User: The target is the bacterial transcriptional regulatory protein AfsQ1.

Target sequence: MSEKKILFVDDEVQILQMLEEAFKLYDYKVLTAESAESALEILAKESIMVMFLDLKLPGMSGIDLCRQIRKKNQIAVIHALTGYSNFFGLLECRSAGFDDFFIKPVGLKALFKAAESAFEKIERWKVFEYDLA

Starting minibinder: QELTLEEKLERYAQVVADNMPYLMGLPPEKFKSKKFSSNFNDPEYRKLFREALPLYLEFIDEYGDEELTDEELLEKFKEFARKELEKQ

The two are predicted to dock like this:
């Protein structure tokens, strides 16, 4: 099966570093980006089906980033991470194409569970992958 | 250059404390730390984090719903980690 790649997008480098170390320990391949633009550059080169996007990013927002990703990828599991000061409503997150959202700080156990569930979903969908027209 | 058991436990507790808001999922105001400045560029810090994290996750499964201060939690974590390391 494919390696389990996850993209984390957050402008706080310490959060990215902690998440990268934690998830690598549990056999995930982790890519990180500090901006929406950097994330798009990574996605142009890598096939990533599970992502966690901070909504507050420099320049393009996480909402806009999700919309951009969804133009080419309707199957990926994309979760929103949000702080109280930049909280967007549930409707806006769902309209952008997010699968779920978490209010920061999110405990690592919750993130591991979300990632595990995301990959299980992706595996189920691969059974029908060539019927998506 | 090996650490004594007690030195290792203190280092584990510090690494947990440095990252506590995300390790516990507690509100930022409770741990409003000026020190999310973890040093993951340091290979020794990364090693300590990789060793401490599994111990912490098992510990929090047993104690996650208790009302503890940060200091009480870190002391109980060290006690838990000590017992686990002594099994090795």

Model: All structures and binding outcomes here are predictions, with no measurements behind them.

User: What does F40A/L57Q do?

Model: Binder Phe40, in a loop, rests against target Gln17, Met18 and Glu21, while Leu57 on helix 2 meets target Tyr26 and Lys109. The design is predicted to bind far more weakly. No reliable pose emerges. Losing two hydrophobic contacts is the likely cause, though their shares cannot be separated.

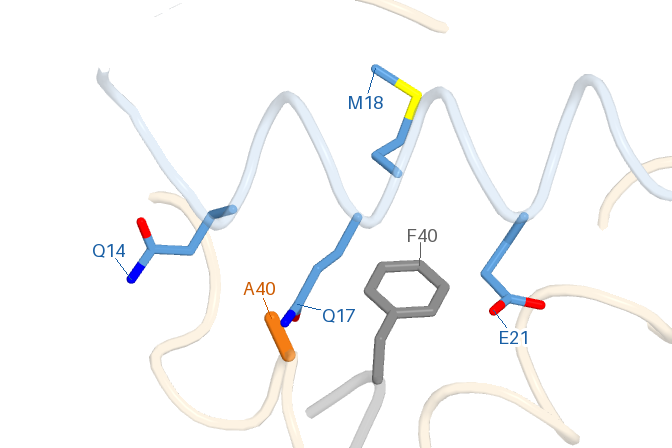
F40A beside target Gln14, Gln17, Met18 and Glu21, with the old side chain gray, the new one orange and target residues blue. Throughout, dashed lines are the polar contacts of just the one model drawn; the discussion ignores those that don't recur across predictions.

User: And S37K/R50M?

Model: Binder loop residue Ser37 grazes target Gln14. Arg50, on helix 2, forms a salt bridge with target Glu21 and leans on Leu25. The pair is predicted to be harmful. Lys37 remains peripheral, Met50 only brushes the arginine's partners, and binder Arg46 also loses its bridge to Glu21. That acid probably needs positive charge nearby.

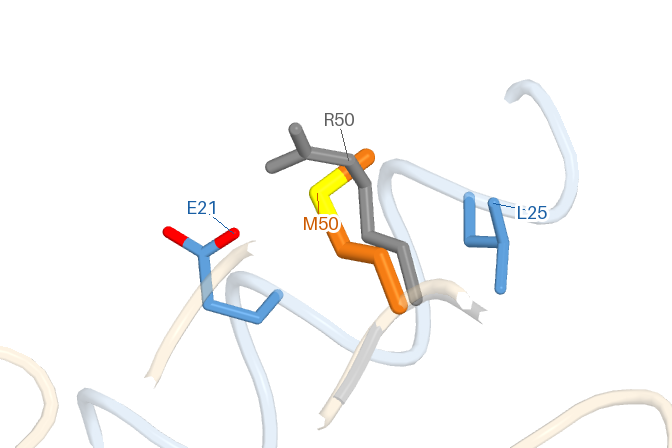
R50M with target Glu21 and Leu25.

User: How does L23M/E58A fare?

Model: Binder Leu23, on helix 1, sits against target Leu108, and Glu58, on helix 2, has no lasting contact. The substitutions are predicted to be harmless but bring no gain, so the starting design remains the reference. Met23 only skims Leu108, suggesting some tolerance for looser packing there.

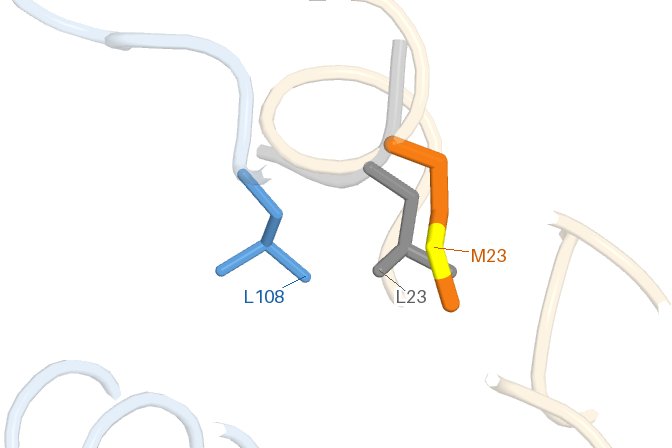
L23M with target Leu108.

User: What about Q14E/F36P?

Model: The binder's Gln14, on helix 1, has no stable partner, while its loop residue Phe36 lies against the target's Gln14. Affinity is expected to stay about the same, and the reference stands. Pro36 makes only glancing contact, but binder Ile60 now reaches target Lys109, which may compensate.

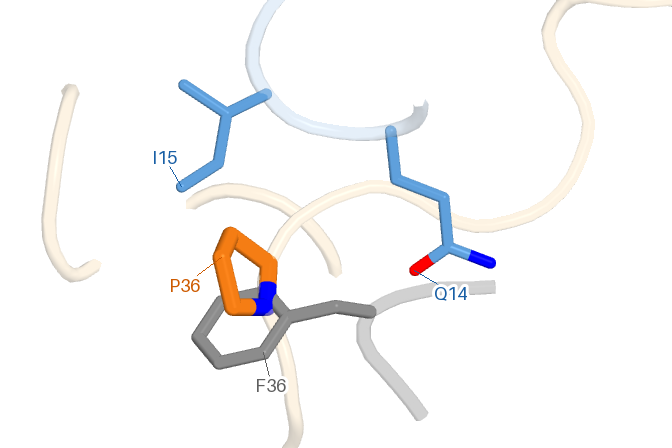
F36P with target Gln14 and Ile15.

User: What happens with N19D/L26I?

Model: Binder Asn19, on helix 1, rests on target Met18, and loop residue Leu26 grazes target Pro105. This design is predicted to impair binding. Ile26 keeps the faint contact, but Asp19 hardly reaches Met18. A charged carboxylate may suit that nonpolar neighbor less than a neutral amide does.

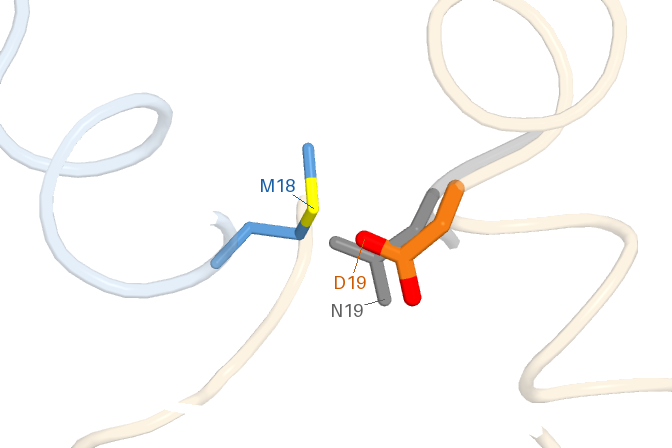
N19D with target Met18.

User: And F36H/L53Y?

Model: Binder Phe36 touches target Gln14, and Leu53, on helix 2, nestles among target Ala22, Leu25 and Leu108. The pair is computed to be strongly unfavorable, and the binder cannot be placed with confidence. Since position 36 tolerates proline, the likelier cause is the bulky, hydroxyl-bearing tyrosine in a snug hydrophobic site.

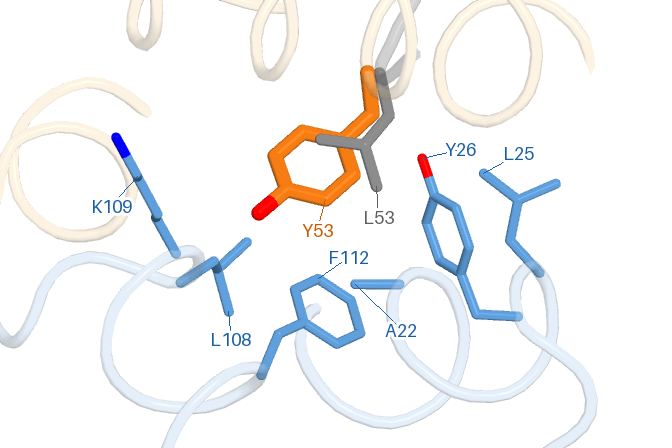
L53Y with target Ala22, Leu25, Tyr26, Leu108, Lys109 and Phe112.

User: What does K8R/Y22Q do?

Model: Both sit on binder helix 1. Lys8 has no steady contact, whereas Tyr22 covers target Ile15, Met18 and Pro105 and shares a backbone hydrogen bond with target Leu108. The design is predicted to bind more tightly and becomes the reference. Gln22 keeps Met18 and the backbone bond but gives up the other two, and binder Pro21 and Pro28 also leave Pro105. These losses do not explain the gain, although a slimmer side chain might let the helix settle differently.

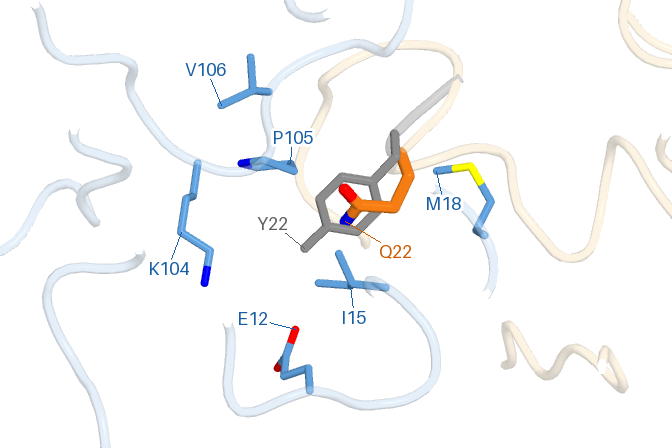
Y22Q with target Glu12, Ile15, Met18, Lys104, Pro105 and Val106.

User: How does L23I/S37E compare with that?

Model: Binder Leu23 contacts target Leu108, and Ser37 brushes target Gln14. The pair is expected to enhance affinity and joins K8R/Y22Q in the reference. Ile23 keeps the packing and adds a backbone-to-backbone hydrogen bond with Leu108, while Glu37 stays marginal. Binder Leu57 leaves target Tyr26, but its backbone gains a hydrogen bond to target Lys109. The beta-branched isoleucine may position the main chain better, though Glu37 could contribute.

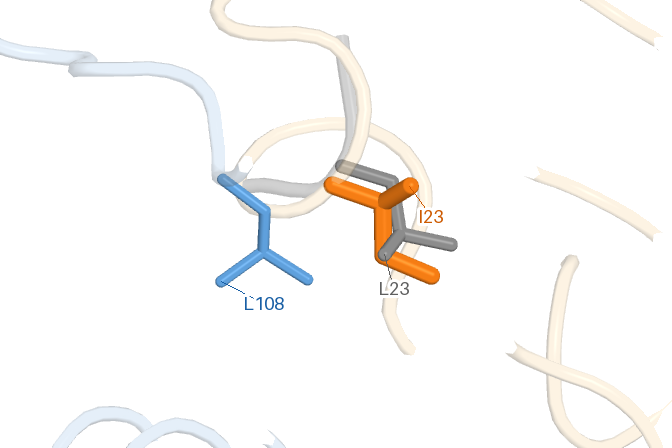
L23I with target Leu108.

User: What about T4S/N39G?

Model: Neither binder loop residue holds a contact with the target. Even so, the design is predicted to bind more weakly. The replacements make no lasting contacts either, but the reference's hydrogen bond from binder Gln22 to the backbone of target Val106 disappears. Glycine may loosen the loop next to binder Phe40, but the contacts do not establish a cause.

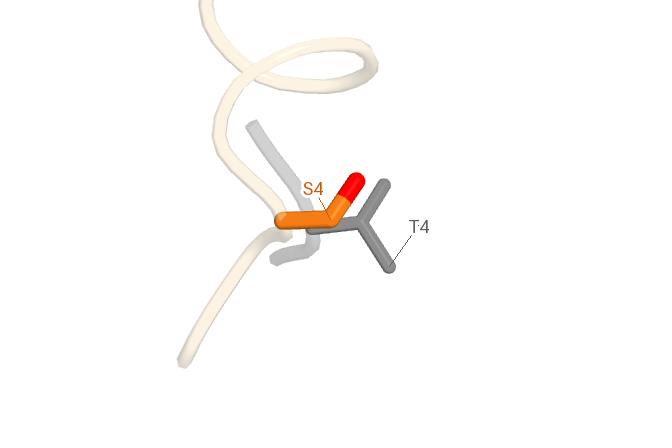
T4S, with no target residue close enough to draw.

User: And V15I/L57F?

Model: Binder Val15, on helix 1, has no regular target partner. Leu57 both packs against and hydrogen-bonds to target Lys109. The substitutions are expected to reduce affinity. Phe57 spreads over target Leu108, Lys109 and Phe112 but lacks the hydrogen bond, while binder Asn19 and Ile23 lose their packing on target Met18 and Leu108, respectively. The ring's wider reach apparently does not offset these losses.

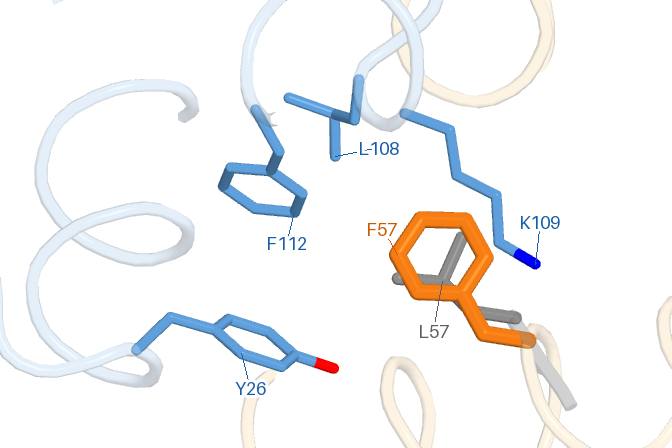
L57F with target Tyr26, Leu108, Lys109 and Phe112.

User: What happens with V15I/L73R?

Model: Neither binder Val15 nor Leu73, on helix 3, steadily touches the target. This combination is computed to be unfavorable. The new residues gain no contacts, and binder Ile23 again stops packing against target Leu108. Both designs with V15I share that loss, hinting that the extra methyl group disturbs helix 1, though V15I never appears alone.

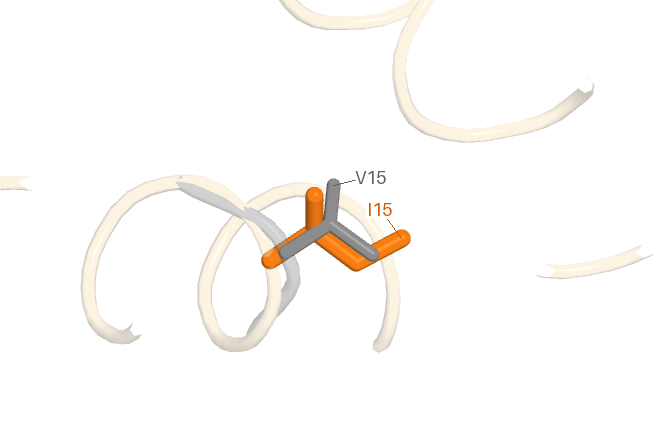
V15I, with no target residue near enough to show.

User: How does I23L/R50L fare?

Model: Binder Ile23 holds target Leu108 through packing and a backbone bond, and Arg50 pairs with target Glu21 while touching Leu25. The design is predicted to be very harmful. Leu23 keeps only the packing, and Leu50 lies against Glu21 and Leu25 without pairing charges. Binder Arg46 loses its salt bridge too, and Leu57 trades its hydrogen bond to target Lys109 for contact with Tyr26. Nonpolar contact seems a poor replacement for these polar links.

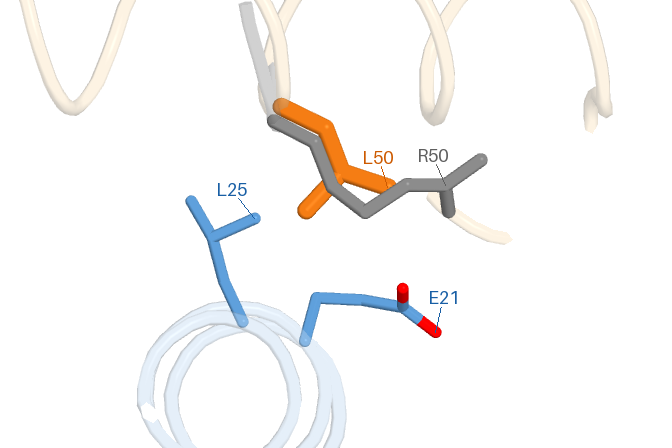
R50L with target Glu21 and Leu25.

User: What does M20A/F31V do?

Model: Binder Met20, on helix 1, and Phe31, in the following loop, make no persistent target contact. The pair is predicted to impair binding severely. The smaller residues make none either, yet hydrogen bonds vanish between binder Gln22 and target Val106 and between binder Leu57 and target Lys109. The large side chains plausibly support the binder's own fold.

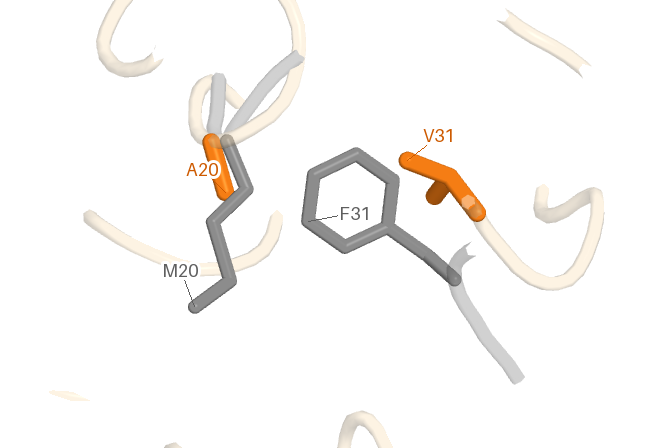
M20A/F31V, with no target residue within drawing range.

User: And F36L/D61Q?

Model: In the reference, the backbone of binder Phe36 hydrogen-bonds to target Gln14, and Asp61, on helix 2, forms a salt bridge with target Lys109. The design is expected to reduce affinity sharply. There is no dependable pose to read contacts from. Losing the charge opposite Lys109 is a reasonable explanation, but Leu36 may share the blame.

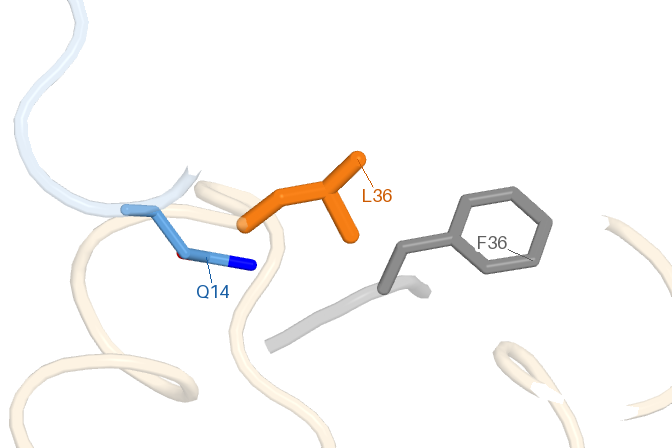
F36L laid onto the reference's pose, with target Gln14.

User: What about L57H/D61Q?

Model: Binder Leu57 and Asp61 both engage target Lys109. This design is predicted to bind much more weakly. His57 shifts to target Leu108 and Phe112, Gln61 finds no stable partner, and binder Gln22 loses its bond to target Val106. Releasing Lys109 probably matters, which fits both designs containing D61Q.

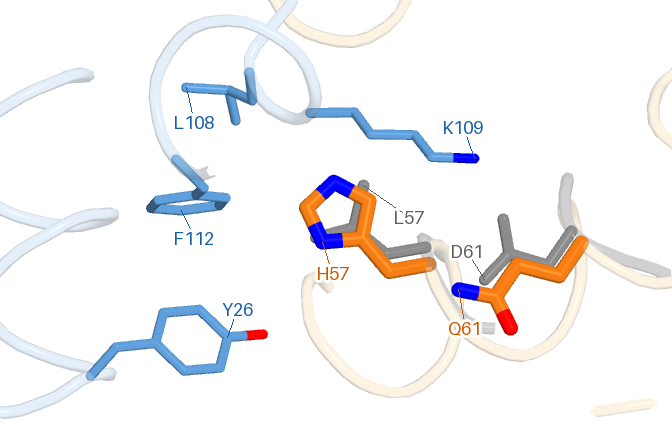
L57H/D61Q with target Tyr26, Leu108, Lys109 and Phe112.

User: How does M24L/L53F fare?

Model: Binder Met24, on helix 1, skims target Gly107, while Leu53 sits among target Ala22, Leu25 and Leu108. The result is computed to be highly unfavorable. Leu24 still skims Gly107, and Phe53 adds target Tyr26 and Phe112 to the leucine's contacts, but binder Leu57 loses its hydrogen bond to target Lys109. As with tyrosine, the ring may be too large for helix 2 to seat closely.

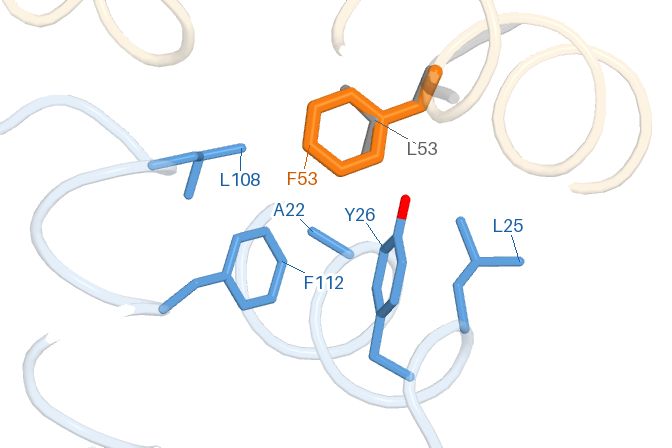
L53F with target Ala22, Leu25, Tyr26, Leu108 and Phe112.

User: Which design is best overall?

Model: The one carrying K8R/Y22Q/L23I/S37E. It is predicted to bind far more tightly than the start, with a confidently modelled interface.

Its sequence: QELTLEERLERYAQVVADNMPQIMGLPPEKFKSKKFESNFNDPEYRKLFREALPLYLEFIDEYGDEELTDEELLEKFKEFARKELEKQ

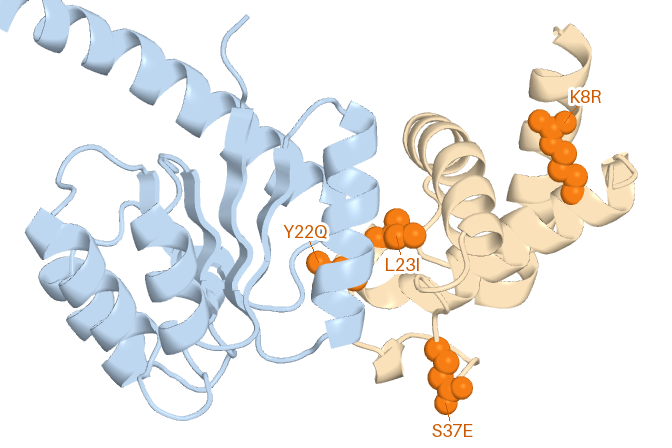
The final complex, with the target pale blue, the binder pale orange and the side chains changed by K8R/Y22Q/L23I/S37E as orange spheres.

User: What does this target want from a binder?

Model: The predictions favor a hydrophobic center flanked by paired charges. Binder Phe40, Phe49, Leu53 and Pro54 cover the target helix around Met18, Ala22 and Leu25, with neutral Asn19 alongside. Positive binder Arg46 and Arg50 meet target Glu21. Negative binder Asp61 meets target Lys109, supported by the binder's aliphatic Leu57 and Ile60. Binder Gln22 and Ile23 hydrogen-bond to the target backbone around Val106 and Leu108.

Because substitutions come in pairs, single-position lessons are inferences. Within that limit, the predictions argue against aromatic rings at binder positions 53 and 57, even when they add contacts, and against neutralizing 50 or 61 or placing an acid at 19. They also favor keeping large hydrophobic side chains at 40 and, away from the interface, at 20 and 31.